Tuning a minibinder against a bacterial GAF domain protein

The target is a bacterial GAF domain-containing protein, or possibly one domain of it: MSNTIVILNKEQVYQILLKQAKSLVDKKVDDVANMANVSRLIMEHFPHHWIGFYRVVNNELILGPFNGPIACTRIQFGKGVCGTAWRLQQTQIVADVHQFPGHIACSALSNAEIVVPCVRNNEVYAVLDIDSTEFGAFDNVDATYLEELVSYL

The starting binder is a 64-residue miniprotein: NLTPDGKTDAEVRRDAFIELGSLEVYKLNLAAEKAERRAGKESPVALSLKRKASELATYLRSLA

Folding the sequences together gives this model.
């Protein structure tokens, strides 16, 4: 008798994503390789407008691996949603980016954004940035599962 | 071989296939909802995506 569920909800999709990520991430390779695969893995489950990483390099966020349109290459500390997530070391959920003070419009089609800081030794070394064309696309379920996901890196 | 939960290799492969298909059903329904927000619930694109999702879900249930 099968217990397999055919109709999934968002939380169940994230649970499958996390299982696959645990198998996919290789602590023996460079961070860029894992970030590339993780950004692609998220896109395969949740085809958002833009999914990628910015890496802390020389006190700036520098564009890392991503899926989506061409993006900004540099983001300053405390600037935009990404810089704010870095400064606060806290996930930022933005239902409407046009109402976020100091938003950096790297893509004209972005309407909602979630940014999750990646932390090692109590320092942010990168942020996971996800943009959607749909207002209010992200909520605490996204934050909970994406925070767990980046903890594997 | 049996897994720790007593499944055969064939049952493991079938369940994995259904899992992948269920992810596709989820994405089809998500795309349909987006099309509805943009063009209304009578959108030909939205209706086509819902039909594809329903047909796939029906097929997957027949395998379970």
């Amino acid at each position: 008798m099968s217990n397999t569920i055919v109709i999934l909800n968002k939380e169940q999709v994230y649970q499958i994503l996390l299982k696959q990520a645990k198998s996919l991430v290789d602590k023996k390779v460079d961070d860029v390789a894992n970030m590339a695969n993780v950004s692609r893995l998220i896109m395969e489950h949740f085809p958002h407008h833009w999914i990628g990483f910015y890496r802390v390099v020389n006190n700036e966020l520098i564009l890392g691996p991503f899926n989506g349109p061409i993006a900004c290459t540099r983001i300053q500390f405390g600037k935009g949603v990404c810089g704010t997530a870095w400064r606060l070391q806290q996930t930022q959920i933005v239902a409407d980016v046009h109402q976020f003070p100091g938003h950096i419009a790297c893509s004209a089609l972005s309407n909602a954004e979630i940014v999750v800081p990646c932390v090692r030794n109590n320092e942010v070394y990168a942020v996971l940035d996800i943009d959607s064309t749909e207002f209010g696309a992200f909520d605490n379920v996204d934050a909970t599962y994406l925070e767990e996901l980046v903890s594997y890196l | 071989n049996l897994t720790p939960d007593g499944k055969t290799d064939a049952e493991v492969r079938r369940d994995a296939f259904i899992e992948l298909g269920s992810l596709e059903v989820y994405k089809l329904n998500l795309a349909a909802e987006k099309a509805e927000r943009r063009a209304g619930k009578e959108s030909p694109v939205a209706l086509s995506l819902k039909r594809k999702a329903s047909e796939l879900a029906t097929y997957l249930r027949s395998l379970a």

The site takes in the target's N-terminal loop, including Thr4, Val6 and Leu8, and the following helix, with Val13 and Ile16. It continues across Glu44 to Pro47 and reaches a loop bearing Thr133 and Glu134. The binder lays its first helix along this surface, while its second helix meets target Val6.

All changes in binding described here, like the structures themselves, come from computation rather than experiment. Each design is made from the best one so far, called the parent.

The first design is A57L, in the binder's second helix, where Ala57 only grazes target Val6 and Ile7. The modelled interface deteriorates, and the substitution is dropped. Leu57 rests against both residues, but hydrogen bonds disappear between binder Asp15 and target Thr4, and between binder Ser22 and the backbone of target Ile5. The larger side chain may crowd the target's loop.

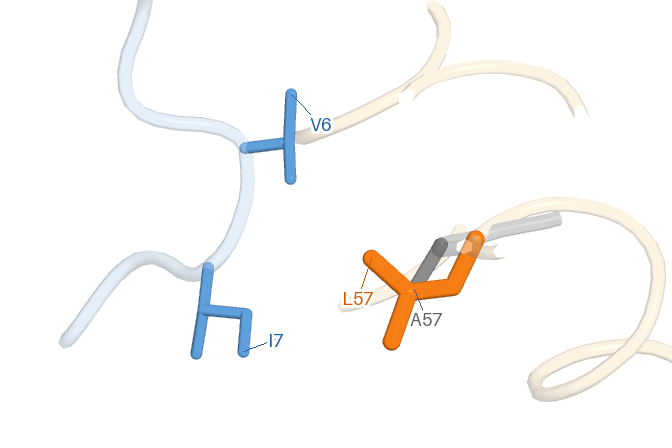
A57L is shown with the old side chain in gray, the new one in orange, and target Val6 and Ile7 in blue. The close-ups each come from a single predicted structure, whose polar contacts are dashed; the text goes by what most predictions agree on, which may be fewer bonds.

Next door, T58D replaces a threonine that has no lasting contact with the target. The modelled interface is essentially unchanged, so the parent stays. Asp58 makes no lasting contact either. The same hydrogen bonds vanish as with A57L, which suggests that their loss alone does not explain that earlier result.

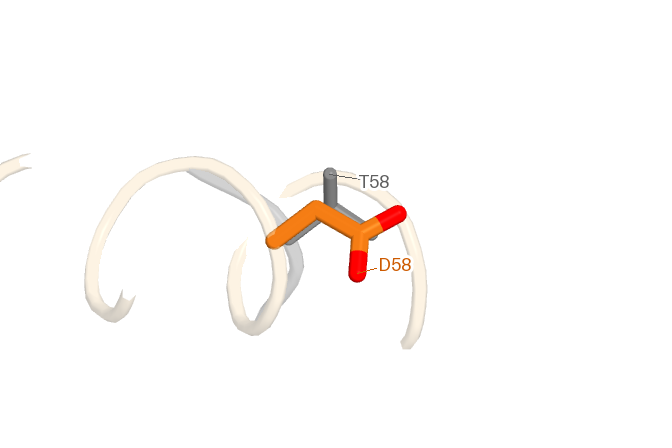
T58D is shown with no target residue near enough to draw.

L23I alters a first-helix leucine that sits against target Leu8, Val13, Ile16 and His45. The modelled interface improves, and this design becomes the parent. Ile23 keeps only Ile16 and His45, binder Ala64 now meets target Thr4, and those same hydrogen bonds are lost again. Isoleucine branches closer to the backbone and may seat the helix more comfortably, though the contacts give no clear explanation.

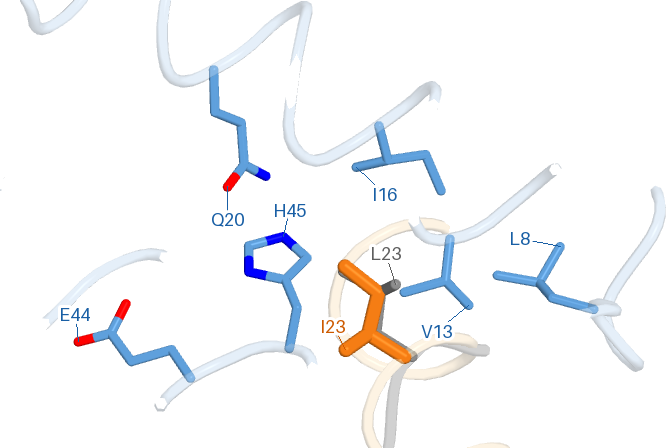
L23I is shown among target Leu8, Val13, Ile16 and His45.

The next design is Y26F+R38H+V45K+A64Q. In the parent, Tyr26 lies against target Asn9, Lys10, Val13 and Phe46, and Arg38 hydrogen bonds to target Thr133 and forms a salt bridge with Glu134. Binder Val45 is off the interface, and the terminal Ala64 touches target Thr4. Together the substitutions improve the modelled interface, and all are carried forward.

Phe26 keeps the tyrosine's neighbours, His38 hydrogen bonds to target Glu134, and Lys45 stays unengaged. Gln64 adds a hydrogen bond to the backbone of target Thr4, and binder Ser22 regains its bond to target Ile5. Either these backbone bonds or a less polar ring could be helping, but no single substitution can be credited.

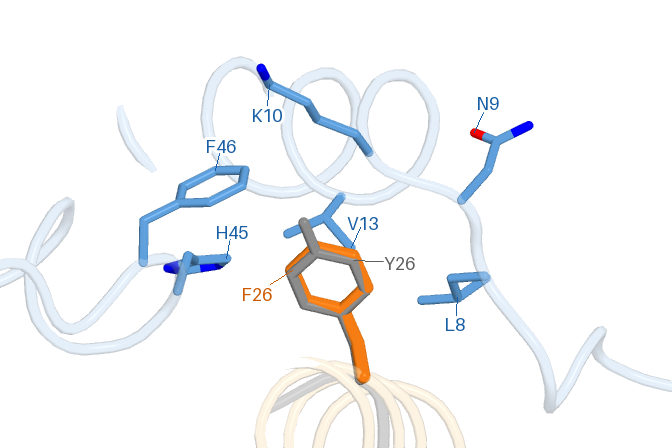
Y26F is shown with nearby target residues, including Asn9, Lys10, Val13 and Phe46.

L20R+K50R changes Leu20, which brushes target Gln20, and Lys50, a second-helix residue with no regular partner on the target. The result is an improved modelled interface and a new parent. Neither arginine holds a contact with the target, so the contacts leave this gain unexplained.

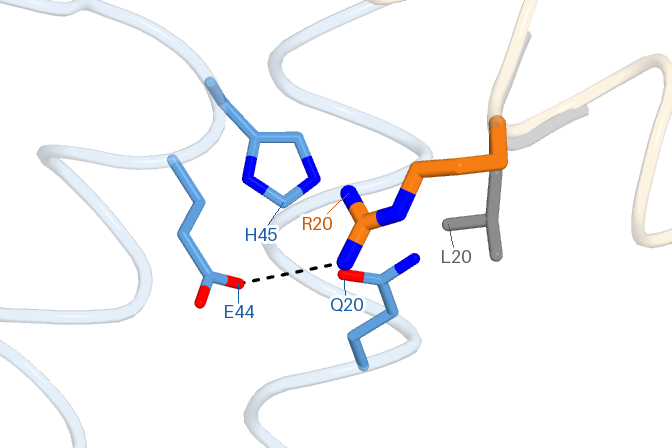
L20R is shown near target Gln20, Glu44 and His45.

N29Q lengthens a first-helix asparagine that does not engage the target. The modelled interface holds about level, and the parent keeps Asn29. Gln29 just reaches target Ile7, apparently too lightly to matter.

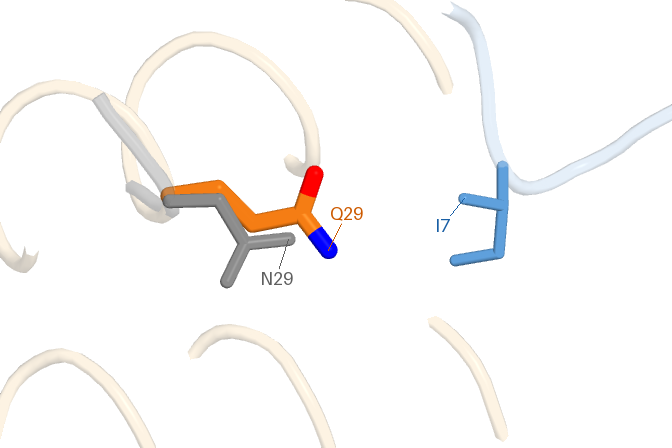
N29Q is shown beside target Ile7.

D15N+I18K+S22W+K27F runs along the first helix. Asp15 grazes target Thr4 and Ile18 leans on it. Ser22 hydrogen bonds to the backbone of target Ile5 and Val6 while nestling against Val6 and Leu8. Binder Lys27 bonds to the backbone of target Glu44 and lies along His45 and Pro47. The modelled interface deteriorates sharply, and the binder can no longer be placed reliably. A bulky tryptophan in the serine's small space is a plausible cause, though the other substitutions may contribute.

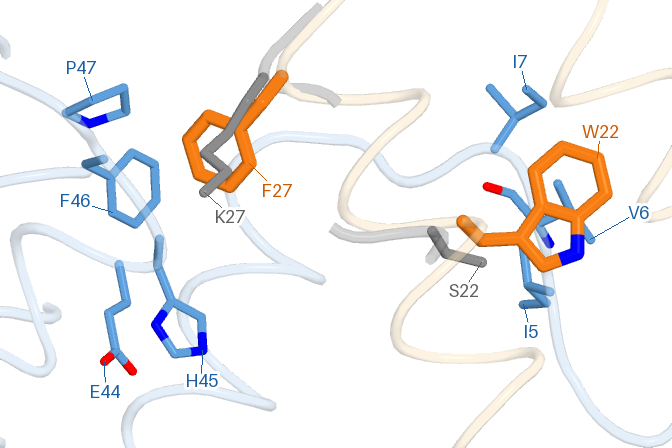
K27F and S22W are overlaid on the parent's pose, with target Ile5 to Ile7 and Glu44 to Pro47.

R20K+S22N+L60A+R61L involves both helices. Arg20 has no stable target contact, Ser22 bonds to the backbone of the target's N-terminal loop, and Leu60 and Arg61 rest on target Val6. A large deterioration of the modelled interface follows. Asn22 still touches target Val6 and Leu8 but lacks the serine's hydrogen bonds, Ala60 loses contact, and Leu61 moves to target Thr4 and Ile5. Lys20 remains free. Target Thr4 also loses its contact with binder Ile18 and its bond to binder Gln64, so the whole grip on this loop seems to loosen.

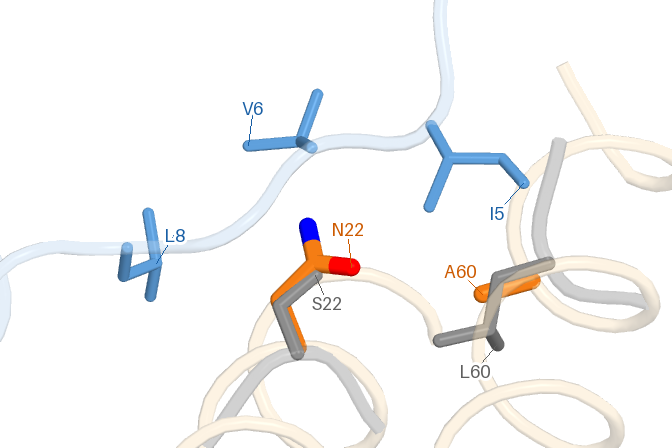
S22N and L60A are shown with target Ile5, Val6 and Leu8.

In E19F+R37Y+H38R+Q64L, the outgoing residues are all polar. Glu19 lies against target Ile16, Arg37 and His38 hold target Glu134 by a salt bridge and a hydrogen bond, and Gln64 bonds to target Thr4. The modelled interface deteriorates badly, with no dependable binding arrangement. Tyrosine cannot replace arginine's charge, nor leucine the glutamine's amide, so polar anchors at both ends of the site may be weakened together.

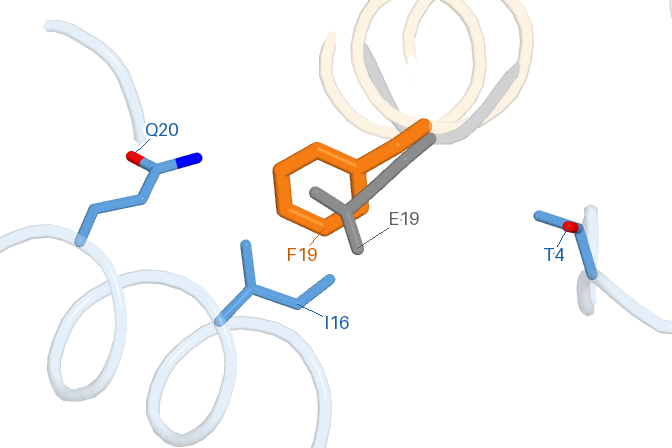
E19F is overlaid on the parent's pose near target Thr4, Ile16 and Gln20.

I23N puts an amide in place of the isoleucine that touches target Ile16 and His45. This substitution alone makes the modelled interface deteriorate greatly and leaves the binder's position uncertain. Asparagine is not much smaller, so the likely problem is polarity: an amide is costly to bury without hydrogen-bonding partners.

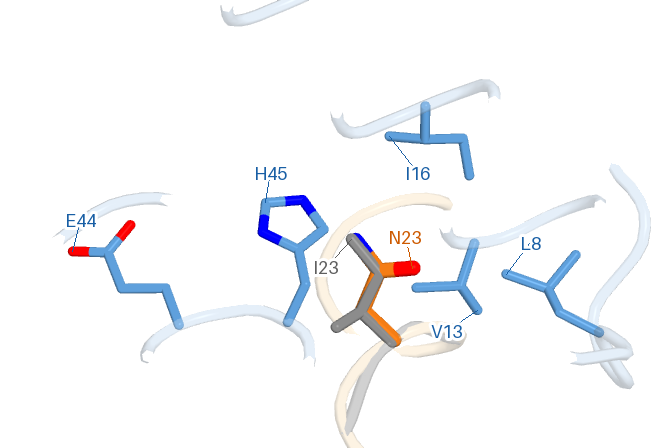
I23N is overlaid on the parent's pose among target Leu8, Val13, Ile16 and His45.

F26L+A57I changes the ring lying against target Asn9, Lys10, Val13 and Phe46, along with the alanine that skims target Val6 and Ile7. The modelled interface deteriorates steeply, and no trustworthy placement emerges. Leucine may fail to fill the ring's space, while isoleucine could crowd the loop, as suspected for A57L.

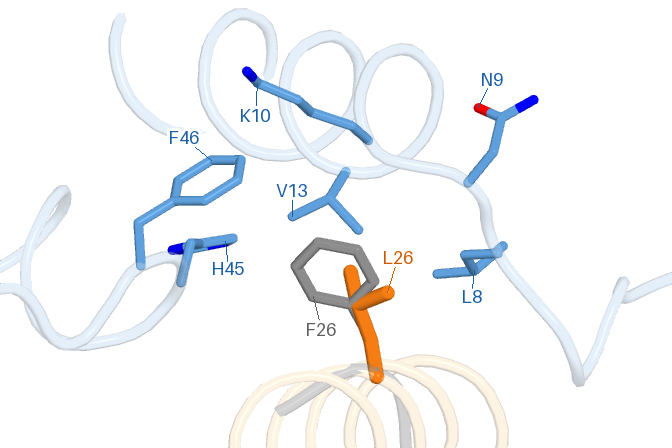
F26L is overlaid on the parent's pose with target Asn9, Lys10, Val13 and Phe46.

K7T falls in the binder's opening loop, where Lys7 makes no persistent target contact. There is little change in the modelled interface, and the parent is retained. Thr7 is similarly uninvolved, which probably explains why the charge is dispensable.

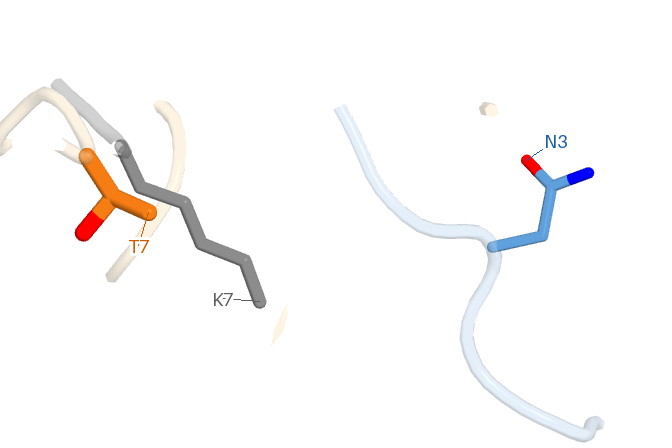
K7T is shown near target Asn3.

E19K+A57S reverses the charge of the glutamate resting on target Ile16 and adds a hydroxyl to the alanine beside target Val6 and Ile7. The pair brings a severe deterioration of the modelled interface, with no reliable contacts to inspect. In the starting design, binder Glu19 forms a salt bridge with target Lys19, so a lysine here might be repelled. The serine's share cannot be separated out.

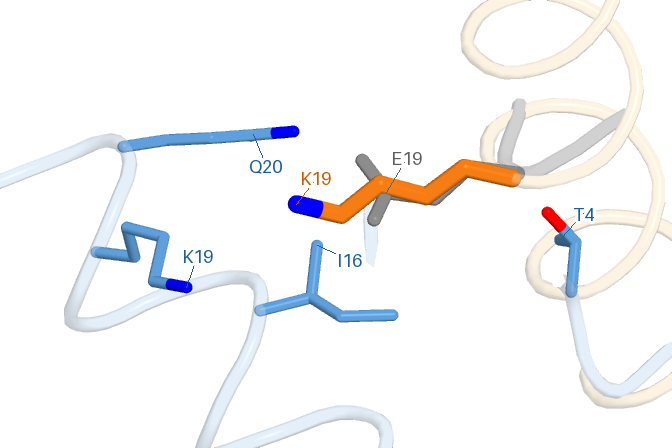
E19K is overlaid on the parent's pose with target Thr4, Ile16, Lys19 and Gln20.

K27H+R37V+R61I+Q64L spans the site. Lys27 and Gln64 bond to the target backbone at Glu44 and Thr4, Arg37 pairs with target Glu134, and Arg61 touches target Val6. The modelled interface deteriorates markedly, and the binder shifts. His27 bonds to the backbone of target His45 instead, Val37 loses contact, and Ile61 and Leu64 keep only their packing. Target Glu134 also loses its salt bridge with binder Lys34 and its hydrogen bond with binder His38. Nonpolar contact seems a poor replacement for this polar network.

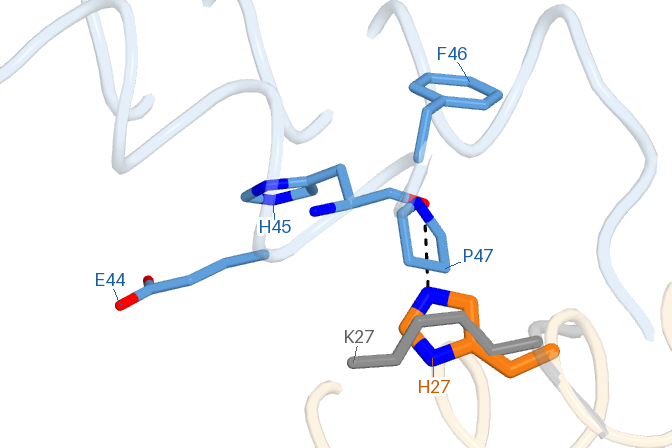
K27H is shown with target Glu44, His45, Phe46 and Pro47.

I18L+R20P replaces the isoleucine on target Thr4 and an arginine with no settled target partner. Here the modelled interface deteriorates drastically, and the binder finds no convincing position. Proline lacks the backbone hydrogen that a helix needs, so it probably disturbs the main binding helix, although Leu18 may also play a part.

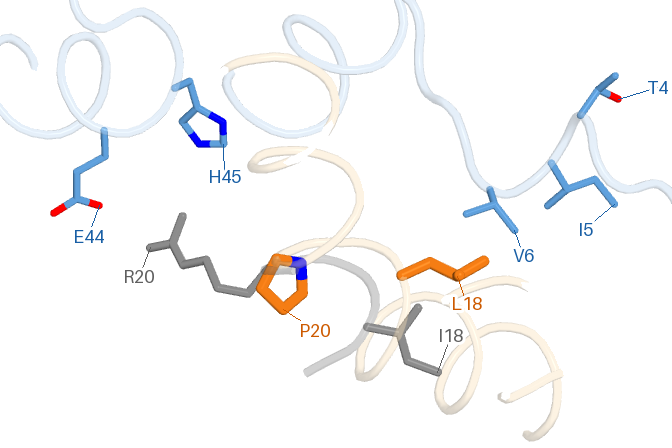
I18L and R20P are shown with target Thr4 to Val6, Glu44 and His45.

K7R+I23T alters the free loop lysine and the isoleucine against target Ile16 and His45. The modelled interface deteriorates by a wide margin. Arg7 stays off the target, while Thr23 keeps target His45 but loses Ile16. Since position 7 tolerates K7T, Thr23 is the likelier cause. It branches like isoleucine but is smaller and more polar, suggesting that branching alone is not enough.

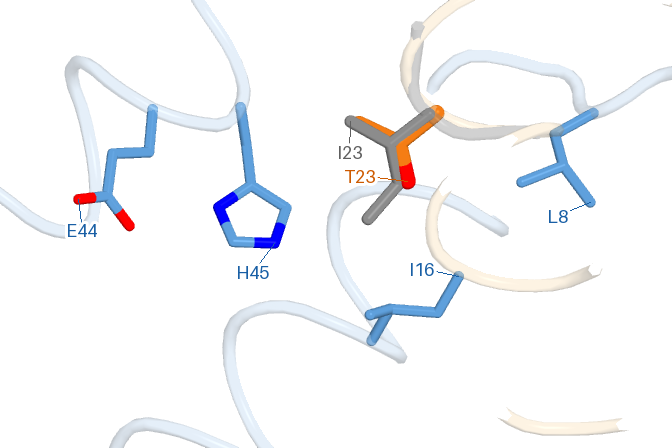
I23T is shown with target Leu8, Ile16, Glu44 and His45.

S22E+F26I+K27Q+R37F changes the first helix's contact face. Ser22 and Lys27 bond to the target backbone, Phe26 sits by target Val13 and Phe46, and Arg37 pairs with target Glu134. The deterioration of the modelled interface is large, leaving no credible bound arrangement. Backbone bonds, ring packing and a salt bridge are all put at risk, and their effects cannot be told apart.

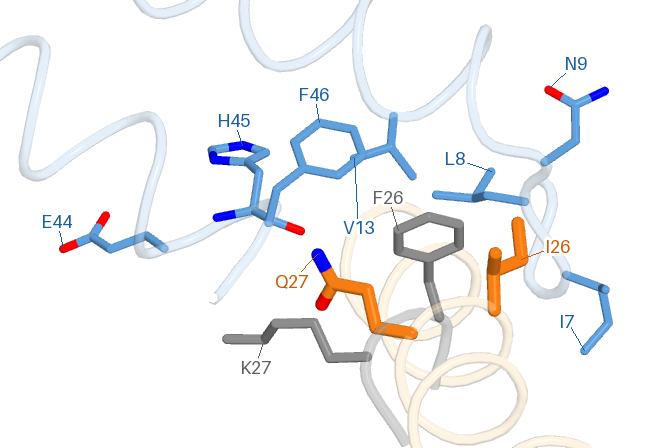
F26I and K27Q are overlaid on the parent's pose near target Asn9, Val13 and Glu44 to Phe46.

A10Y+I23L+H38R+Q64A replaces the noncontacting Ala10 and restores three starting residues. In the parent, Ile23 touches target Ile16 and His45, His38 bonds to target Glu134, and Gln64 bonds to target Thr4. The modelled interface deteriorates strongly. Leu23 regains target Leu8 and Val13 and Arg38 forms a salt bridge with target Glu134, while Tyr10 and Ala64 hold no contact. Losing the glutamine's bond may matter, and touching more residues at position 23 is evidently no guarantee of a better prediction.

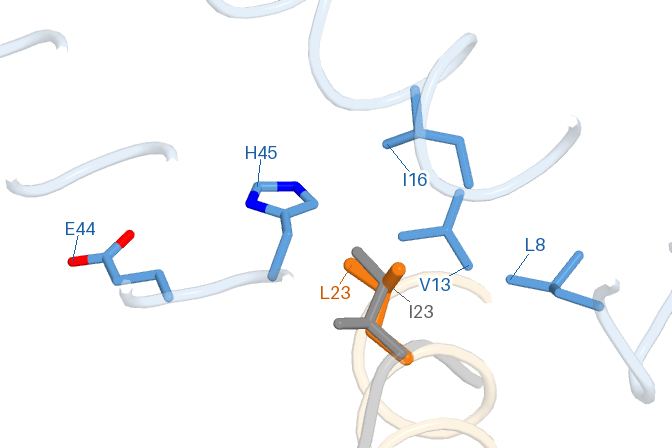
I23L is shown among target Leu8, Val13, Ile16 and His45.

K7Y+F26L changes the unengaged loop lysine and the phenylalanine against target Asn9, Lys10, Val13 and Phe46. The modelled interface deteriorates heavily, and the binder's placement becomes unreliable. Both designs containing F26L fare this way, which points to the missing ring, although that substitution is never made alone.

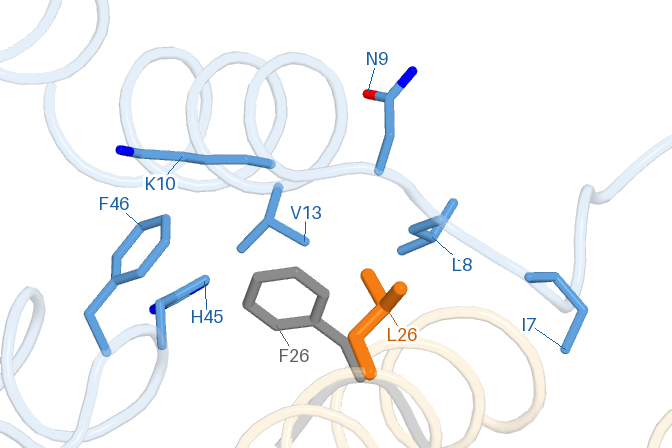
F26L is overlaid on the parent's pose beside target Ile7 to Lys10, Val13 and Phe46.

The best design overall is the parent produced by L20R+K50R, which also carries L23I+Y26F+R38H+V45K+A64Q. Its interface is confidently predicted and, as modelled, far better than the starting one: NLTPDGKTDAEVRRDAFIERGSIEVFKLNLAAEKAERHAGKESPKALSLRRKASELATYLRSLQ

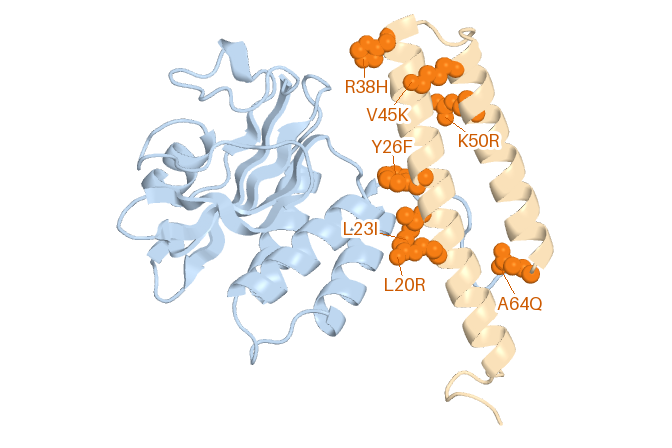
The final complex is shown with the target in pale blue, the binder in pale orange, and side chains that differ from the start as orange spheres.

Against this target, the predictions favor an unbroken helix with a nonpolar centre and polar anchors on either side. The clearest preference is isoleucine at binder position 23, against target Ile16 and His45. Leucine does less well there, and designs with asparagine or threonine do far worse. Position 26 appears to need an aromatic ring beside target Val13 and Phe46, with phenylalanine in the best design.

The evidence for the anchors comes from combined substitutions and is less certain. At the target's N-terminal loop, the predictions favor a small serine at binder position 22 and glutamine at 64, both bonding to backbone, supported by packing from binder Ile18, Leu60 and Arg61. They also favor keeping binder Glu19 on target Ile16, binder Lys27 on the backbone of target Glu44, and the binder's hydrogen-bond donors Lys34, Arg37 and His38 around target Glu134.

The changes to avoid, by the same predictions, are added bulk at binder positions 22 and 57, polarity at 23, an aliphatic residue at 26, and probably lysine at 19, proline within the first helix, or hydrophobic replacements for the polar anchors.